# Review of a minibinder against a halobacterial PRC-barrel protein

The target was a PRC-barrel domain-containing protein from Halobacteria.

Target sequence, possibly a single domain of the protein: MTVELSKGDREKTVVSGNERIGVVTDVRGGRAYVDPEWDNVDEGLRETLDWTEDDDAHTVEESAFATAQNDELRLRSDLF

Starting minibinder sequence: SSAEELEELKEELREHRDIDIPKIRRNQKALAAVQASGDSSQESQERIARLKVRIARIKVLLQETMVKMREAAAQ

Computed backbone of the complex, before any changes:
């Protein structure tokens, strides 16, 4: 069961567990572009997502999401 | 128009390429550093494995992008 991203997912909140880690600003080519809330993205999650603050863009592949409901895109718990 | 849609697709594909190439380079540099350290601990070996998997996955994504760019150029 795989989440399929679309432009309709813009403005949804990306969540991991109980943390809101950012907001989707665009969807292109099966990737969500996210404006991160860095205070909520711990070291483990930064490594898992391969995000650094210096990158020009921060993306999440659609295969990394478990659900896309209720204005939230929820990361899979087995990404660690 | 169909020409405008194609140009938007090409632009998206170039953006993905420009994201993926620096990530590959960064992870290859990290892998080389860990391997050069001579650290043979289990922790170090697990990090090497994770870096290799990550690099391979990004390379697959880049290859898919390049194929799509060639297909778009042929239209």
């Amino acid at each position: 069961m795989t989440v399929e991203l679309s432009k309709g997912d813009r403005e949804k909140t990306v969540v991991s567990g109980n943390e809101r880690i950012g907001v989707v600003t665009d969807v292109r080519g099966g990737r969500a572009y996210v404006d991160p809330e860095w205070d909520n993205v711990d070291e483990g999650l930064r490594e898992t997502l391969d995000w650094t603050e210096d990158d020009d863009a921060h993306t999440v592949e659609e295969s990394a999401f478990a659900t896309a409901q209720n204005d939230e895109l929820r990361l899979r718990s087995d990404l660690f | 128009s169909s020409a405008e849609e194609l140009e938007e697709l090409k632009e998206e594909l170039r953006e993905h390429r420009d994201i993926d190439i620096p990530k590959i380079r960064r992870n290859q540099k990290a892998l080389a550093a860990v391997q050069a350290s001579g650290d043979s601990s289990q922790e170090s070996q697990e990090r090497i494995a994770r870096l290799k998997v990550r690099i391979a996955r990004i390379k697959v994504l880049l290859q898919e992008t390049m194929v799509k760019m060639r297909e778009a150029a042929a239209q």

All structures and binding effects described here came from computation, and none was measured.

## p.Arg26Met

The prediction for p.Arg26Met flagged a possible affinity loss against the starting design, which remained the current lead. Arg26, on the binder's first helix, had formed salt bridges with target Asp50 and Asp55. Methionine offered length but no charge to these carboxylates, which may explain why the mutant could not be placed reliably on the target.

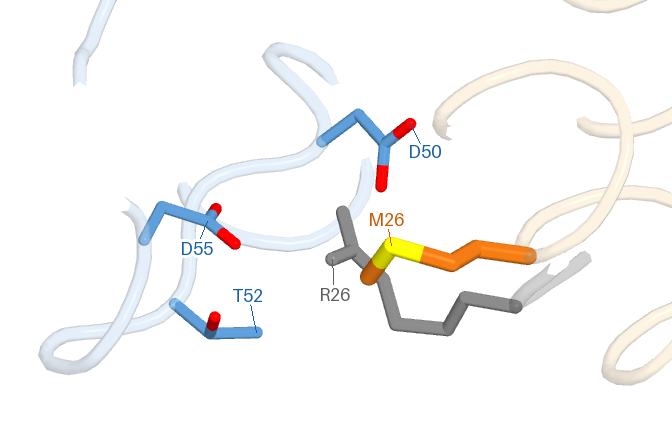
Close-up of p.Arg26Met, with the old side chain in gray, the new one in orange and target Asp50, Thr52 and Asp55 in blue. Each close-up shows one of several predicted models, with close polar atoms joined by dashes; the text goes by what most predictions agree on, which may be fewer bonds.

## p.Leu61Met

Compared with the current lead, p.Leu61Met was predicted to preserve affinity. Leu61, on the binder's second helix, had only grazed target Arg31 and Glu61, whereas the longer, more flexible methionine rested against Glu61. The closer contact brought no evident benefit, and leucine stayed.

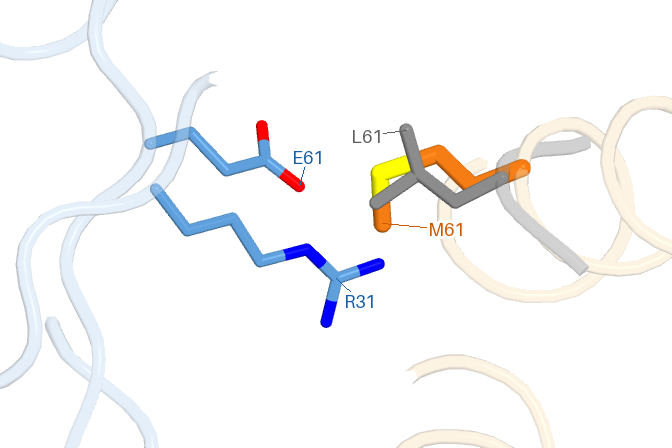
The p.Leu61Met change beside target Arg31 and Glu61.

## p.Ile19Phe

As long as it carried p.Ile19Phe, the binder was expected to underperform the current lead. Its first-helix Ile19 had nestled against target Tyr33 and Ala57, and phenylalanine left no dependable model of the complex. Both side chains are hydrophobic, so the size or shape of the ring was the likely problem.

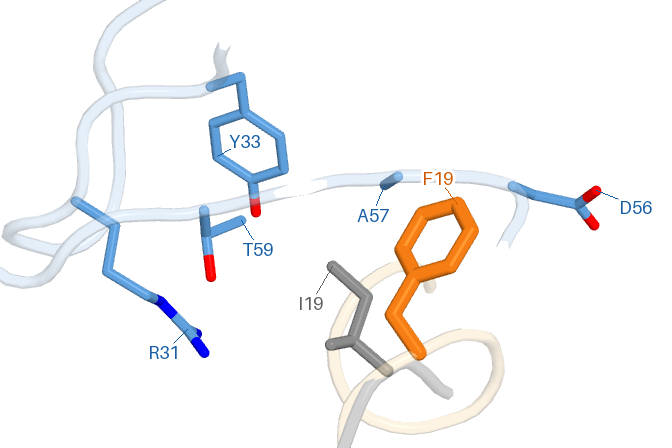
The p.Ile19Phe change among target Arg31, Tyr33, Asp56, Ala57 and Thr59.

## p.Arg54Met

For p.Arg54Met, modelling flagged a possible drop in affinity. Arg54, on the binder's second helix, had hydrogen-bonded to the backbone of target Glu47 and leaned on Asp50. The mutant's position was uncertain, plausibly because methionine could neither donate that bond nor complement the acidic surroundings.

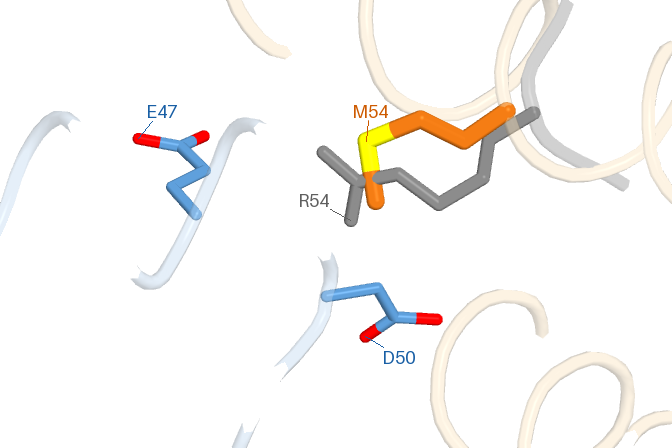
The p.Arg54Met change near target Glu47 and Asp50.

## p.Ile19Trp + p.Arg50Asn

The pair p.Ile19Trp + p.Arg50Asn was predicted to reduce affinity relative to the current lead. A bulky indole replaced the isoleucine that had met target Tyr33 and Ala57, while a short, neutral amide replaced the second-helix arginine that had paired with target Glu47. No trustworthy binding arrangement emerged, and either change could have been responsible.

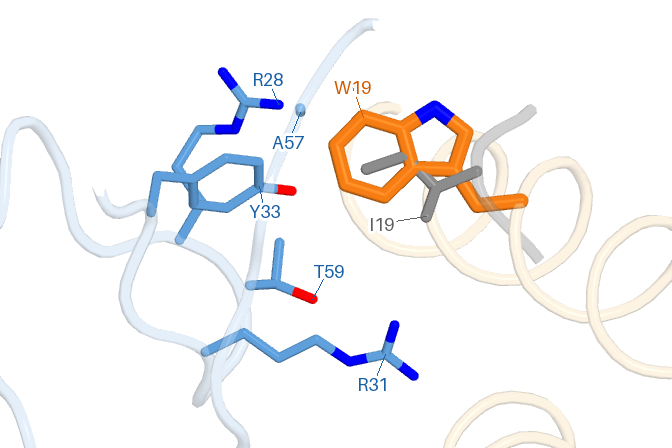
The p.Ile19Trp change among target Arg28, Arg31, Tyr33, Ala57 and Thr59.

## p.Arg50Pro

With p.Arg50Pro included, the binder was expected to fall behind the current lead. Binder Arg50 had made a salt bridge with target Glu47, and the mutant's contacts could not be assigned with confidence. Proline lacks a backbone amide hydrogen and tends to break helices, so the damage may have come from the fold rather than the missing charge.

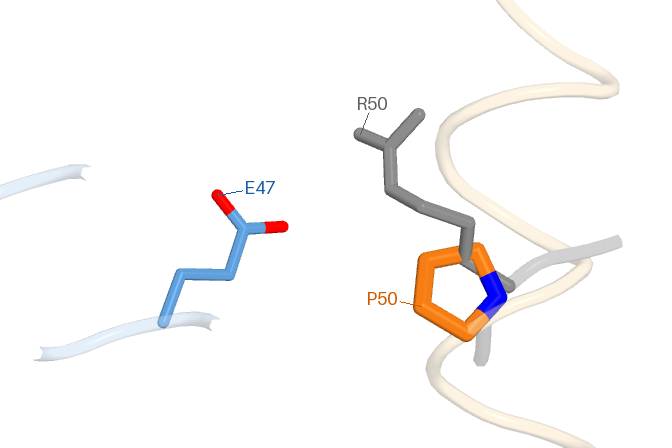
The p.Arg50Pro change opposite target Glu47.

## p.Arg26Ala + p.Arg54Gly

The calculation on p.Arg26Ala + p.Arg54Gly flagged possibly weaker binding. The changes removed the side chains that had reached target Glu47, Asp50 and Asp55, and the complex was left poorly defined. This agreed with the methionine mutants at both positions, although glycine could also have loosened the binder's second helix.

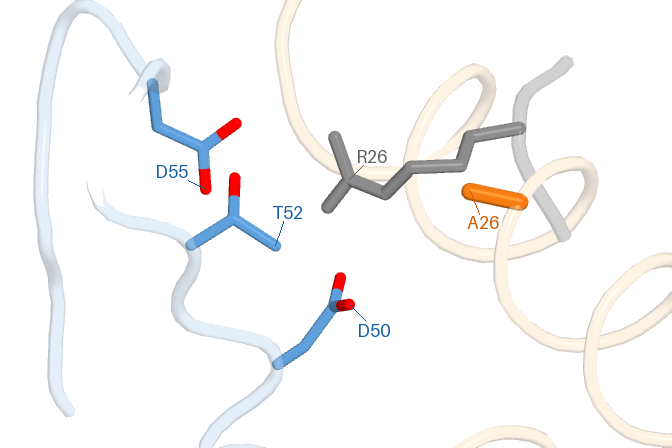
The p.Arg26Ala change with target Asp50, Thr52 and Asp55.

## p.Arg54Pro

Set against the current lead, p.Arg54Pro was predicted to lower affinity. The arginine had engaged the backbone of target Glu47 and lain against Asp50, whereas the mutant had no reliable placement. Helix distortion was plausible, but helix-friendly methionine had also fared worse here, suggesting that losing the arginine was itself costly.

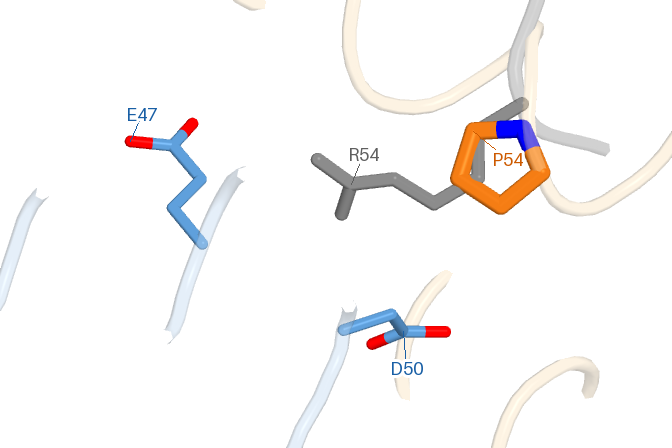
The p.Arg54Pro mutant laid onto the earlier design's pose, near target Glu47 and Asp50.

## p.His16Asn

With p.His16Asn in place, the binder was expected to outbind the current lead by a wide margin. His16, on the binder's first helix, had hydrogen-bonded to the backbone of target Arg28 and rested against Gly29 and Arg31. Asparagine kept the Arg31 contact and bonded to the backbone of Gly29 instead.

Glycine has no side chain to shield its backbone, and a compact amide probably suited this target loop better than an imidazole ring. Since the change came alone, the gain could be assigned to it. This mutant became the current lead, and Asn16 was carried forward.

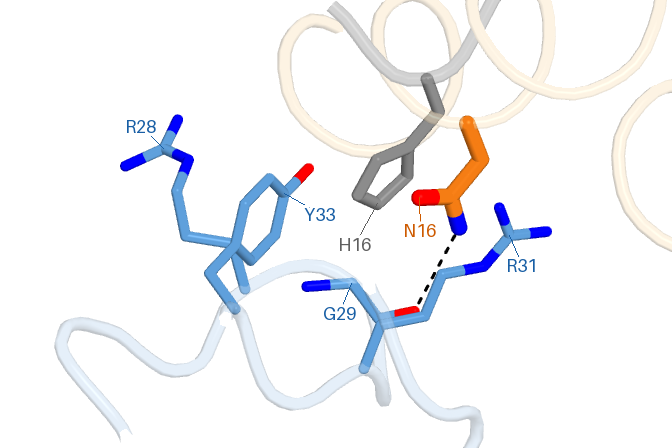
The p.His16Asn change beside target Arg28, Gly29, Arg31 and Tyr33.

## p.Leu61Ile

The prediction for p.Leu61Ile flagged a possible large affinity loss. In the current lead, binder Leu61 lay against target Glu61, but isoleucine only brushed target Arg31. Binder Glu12 and Asn16 both lost their bonds to the backbone of target Gly29, and packing against target Arg28 passed from binder Glu12 to Glu11 and Glu15. Branching closer to the backbone may have shifted how the whole binder sat.

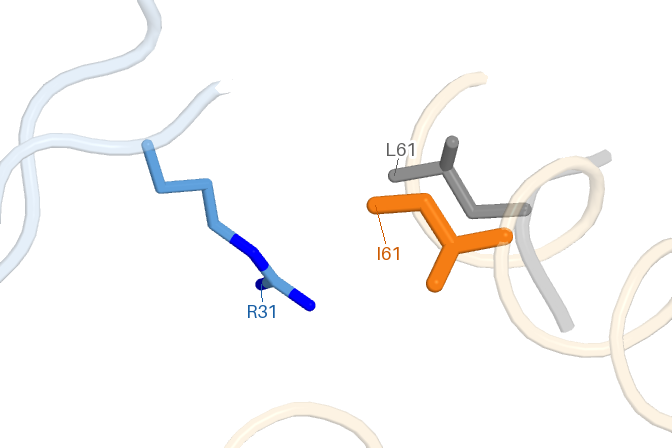
The p.Leu61Ile change near target Arg31, with the old binder laid onto the new pose.

## p.Ile19Val

Compared with the current lead, p.Ile19Val was predicted to weaken binding. Valine still touched target Tyr33, but binder Glu12 and Asn16 lost their bonds to target Gly29. New salt bridges from binder Glu11 and Glu15 to target Arg28 and Arg31, respectively, did not compensate. Isoleucine's extra carbon may have helped position the first helix against the loop.

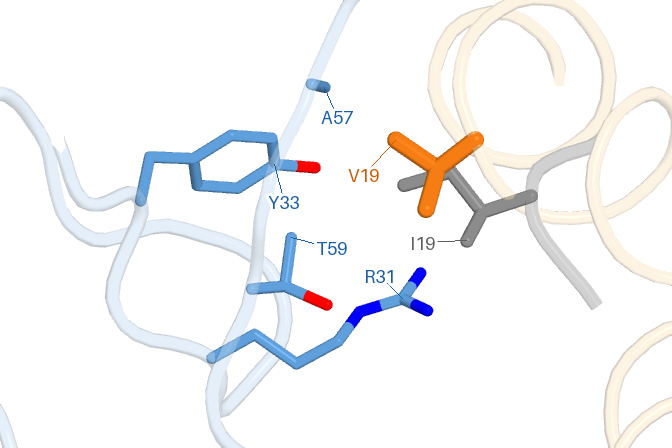
The p.Ile19Val change among target Arg31, Tyr33, Ala57 and Thr59.

## p.Asn16Asp + p.Arg57Tyr

As long as it carried p.Asn16Asp + p.Arg57Tyr, the binder was expected to fall far short of the current lead. Asp16 traded asparagine's contacts with target Gly29 and Arg31 for a salt bridge with Arg28 and a hydrogen bond to Tyr33. On the binder's second helix, Tyr57 lay against target Glu61, where arginine had formed a salt bridge.

Binder Glu12 also lost its Gly29 bond and came close to the like-charged target Asp26. Aspartate's side chain cannot donate a hydrogen bond as asparagine's does, which offered one explanation, but the two changes were not separated.

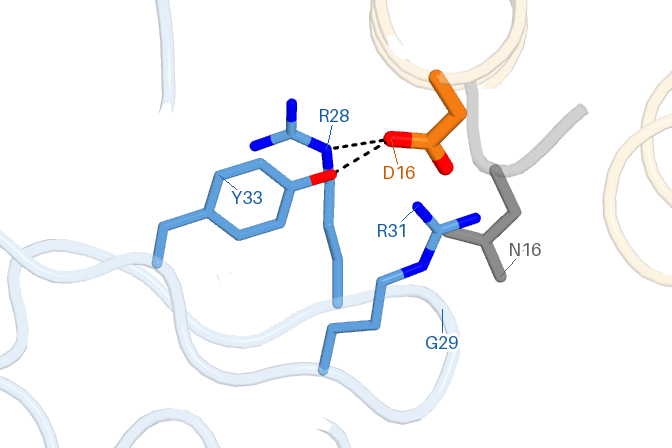
The p.Asn16Asp change beside target Arg28, Gly29, Arg31 and Tyr33.

## p.Ile19Gln

For p.Ile19Gln, modelling flagged a possible loss of affinity. Glutamine hydrogen-bonded to target Tyr33 where isoleucine had made nonpolar contact. Binder Glu12 gained salt bridges with target Lys7 and Arg28, while binder Arg47 lost its bridge to target Glu47. The added polar contacts apparently could not replace a snug hydrophobic fit against the ring.

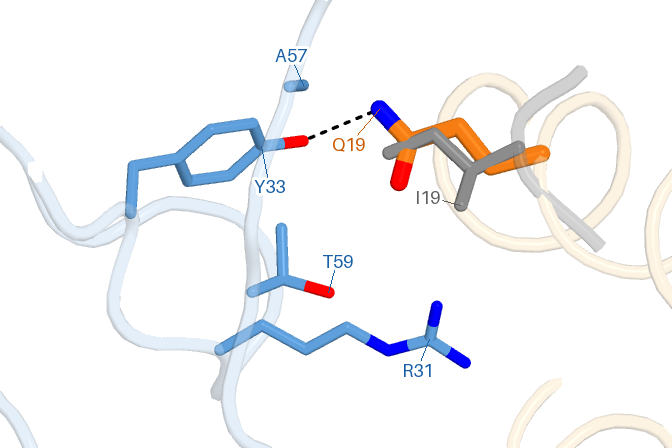
The p.Ile19Gln change with target Arg31, Tyr33, Ala57 and Thr59.

## p.Glu15Thr

Relative to the current lead, p.Glu15Thr was predicted to reduce affinity sharply. Glu15, on the binder's first helix, had paired with target Arg28, whereas the short, neutral threonine hydrogen-bonded to target Tyr33. The bonds from binder Glu12 and Asn16 to target Gly29 disappeared again, suggesting that the salt bridge had helped align the helix.

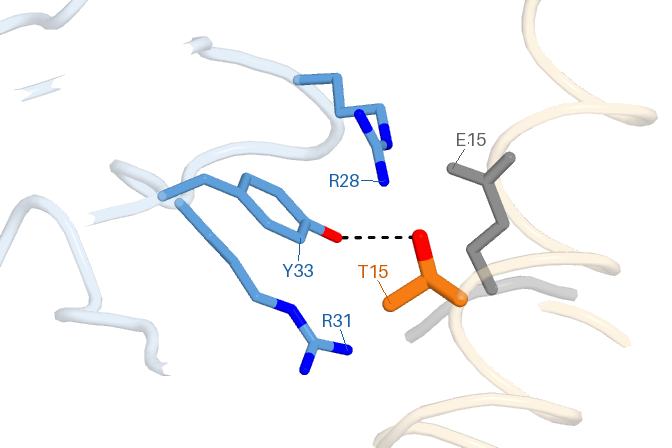
The p.Glu15Thr change near target Arg28, Arg31 and Tyr33.

## p.Asp20Gly

With p.Asp20Gly included, the binder was expected to underperform the current lead severely. Its first-helix Asp20 had formed a salt bridge with target Arg31, and glycine yielded no credible model of the complex. Both the missing charge and a more flexible helix could have contributed.

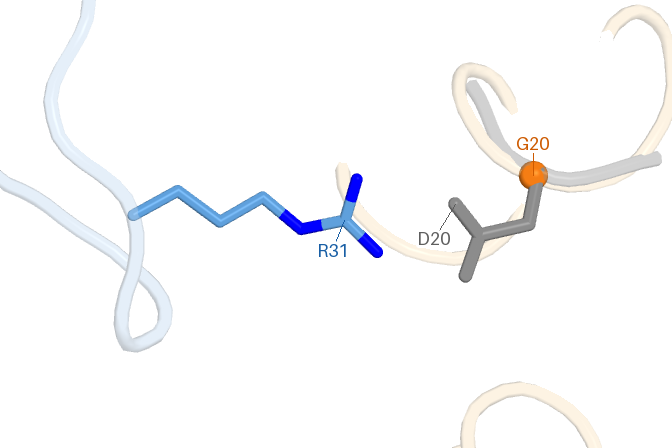
The p.Asp20Gly change opposite target Arg31.

## p.Ile19Glu + p.Arg26Tyr

The calculation on p.Ile19Glu + p.Arg26Tyr flagged a possible steep fall in affinity. Glutamate put a charge where isoleucine had met target Tyr33, and tyrosine could not reproduce arginine's salt bridges with target Asp50 and Asp55. The mutant's orientation remained unresolved. Both positions had been sensitive to single changes, so neither could take the blame alone.

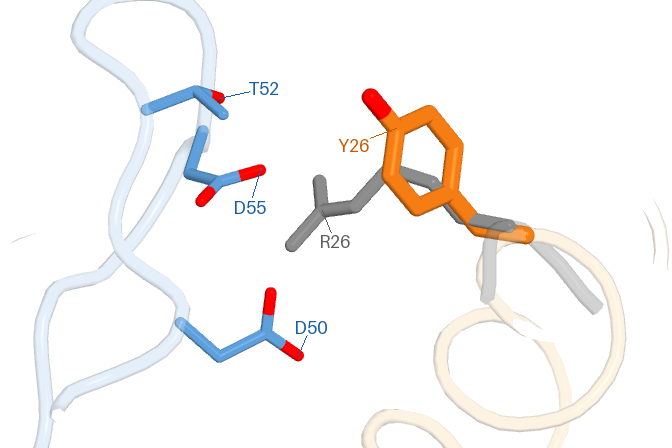
The p.Arg26Tyr change near target Asp50, Thr52 and Asp55, with the mutant laid onto the earlier design's pose.

## p.Pro22Phe + p.Glu64Arg

Compared with the current lead, p.Pro22Phe + p.Glu64Arg was predicted to enhance affinity. Glu64, on the binder's second helix, had made no lasting contact, but arginine formed a salt bridge with target Glu61 and a hydrogen bond to Ser63. Neither proline nor phenylalanine at binder position 22 consistently touched the target, though removing proline may have steadied the first helix.

Elsewhere, binder Glu12 paired with target Lys7, binder Leu13 met target Gly29, and binder Asn16 added a bond to the backbone of target Arg28. Some contacts with target Glu47 were lost. The charge reversal was the more visible explanation, but neither change was isolated. Both were carried forward in the new current lead.

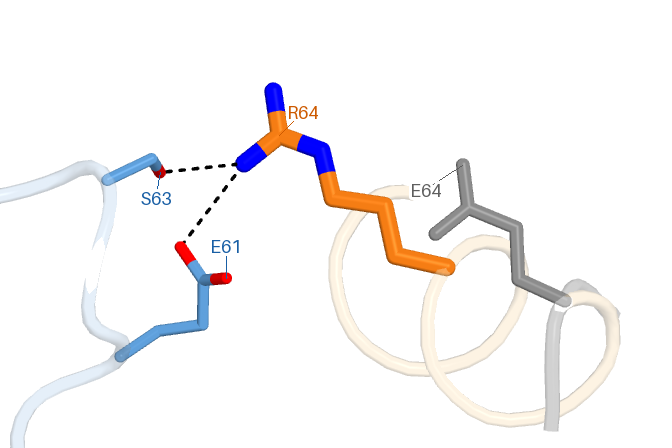
The p.Glu64Arg change beside target Glu61 and Ser63.

## p.Arg50Ala + p.Arg57Met

With p.Arg50Ala + p.Arg57Met in place, the binder was expected to track the current lead closely. Binder Arg50 had rested against target Glu47, and binder Arg57 had only skimmed target Thr48 and Leu79. Neither replacement kept a persistent contact, so both arginines appeared dispensable in this design. That supported helix disruption as the reason for the earlier p.Arg50Pro result. The changes were not adopted.

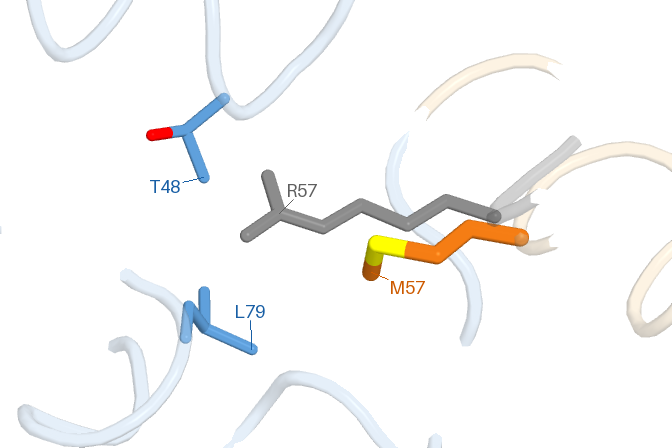
The p.Arg57Met change near target Thr48 and Leu79.

## p.Glu15Phe + p.Asp20Ala

For p.Glu15Phe + p.Asp20Ala, the prediction flagged a possible affinity loss. The two binder acids had paired with target Arg28 and Arg31. Phe15 instead lay against target Asp26, Arg28 and Tyr33, Ala20 made no stable contact, and the binder sat differently on the target. The aromatic packing seemingly did not repay the lost salt bridges, and the current lead was kept.

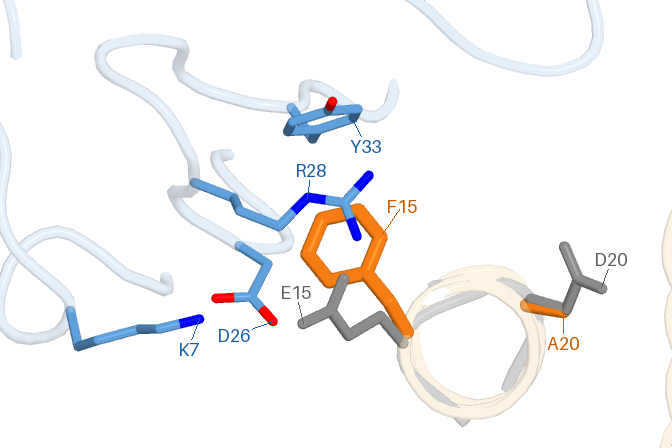
The p.Glu15Phe + p.Asp20Ala changes with target Lys7, Asp26, Arg28 and Tyr33, the old binder laid onto the new pose.

## p.His16Asn + p.Pro22Phe + p.Glu64Arg

The best design overall carried p.His16Asn + p.Pro22Phe + p.Glu64Arg. It was predicted to bind far better than the starting design, and its interface was modelled with confidence.

Final sequence: SSAEELEELKEELRENRDIDIFKIRRNQKALAAVQASGDSSQESQERIARLKVRIARIKVLLQRTMVKMREAAAQ

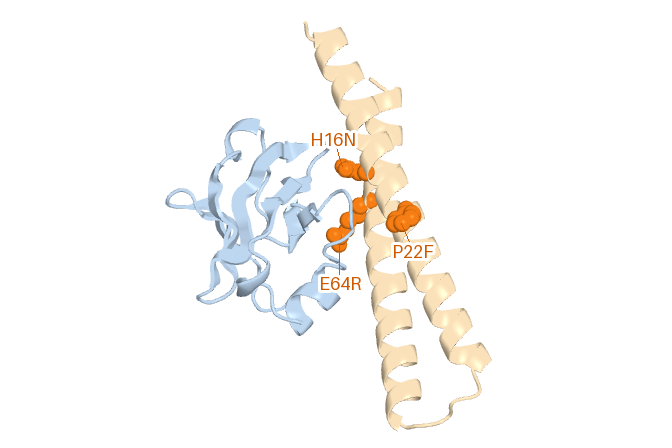
The whole final complex, with the target in pale blue, the binder in pale orange and the side chains that differ from the start as orange spheres.

## What the predictions favored

Around the target's Arg28 to Tyr33 stretch, the predictions favored a small, neutral amide at binder position 16, flanked by acids at 12, 15 and 20 to meet target Lys7, Arg28 and Arg31. Hydrogen bonds to the backbone of target Gly29 vanished in several poorer mutants, even as new contacts appeared. Against target Tyr33, binder position 19 did best with isoleucine, ahead of smaller, aromatic and polar alternatives.

The target's acidic surfaces called for positive charge. Binder Arg26 and Arg54 served the patch formed by target Glu47, Asp50 and Asp55, supported by hydrogen bonds from binder Lys23 and Asn27. Near target Glu61, the predictions favored leucine at binder position 61, with methionine tolerated in the starting design. They also favored binder Arg64, though only its combination with Phe22 was tested.

Binder positions 50 and 57 appeared to leave room for variation, since they accepted alanine and methionine together. The predictions argued against removing the charges at binder positions 15, 20, 26 and 54, placing isoleucine at 61, or introducing proline or glycine into the contacting helices.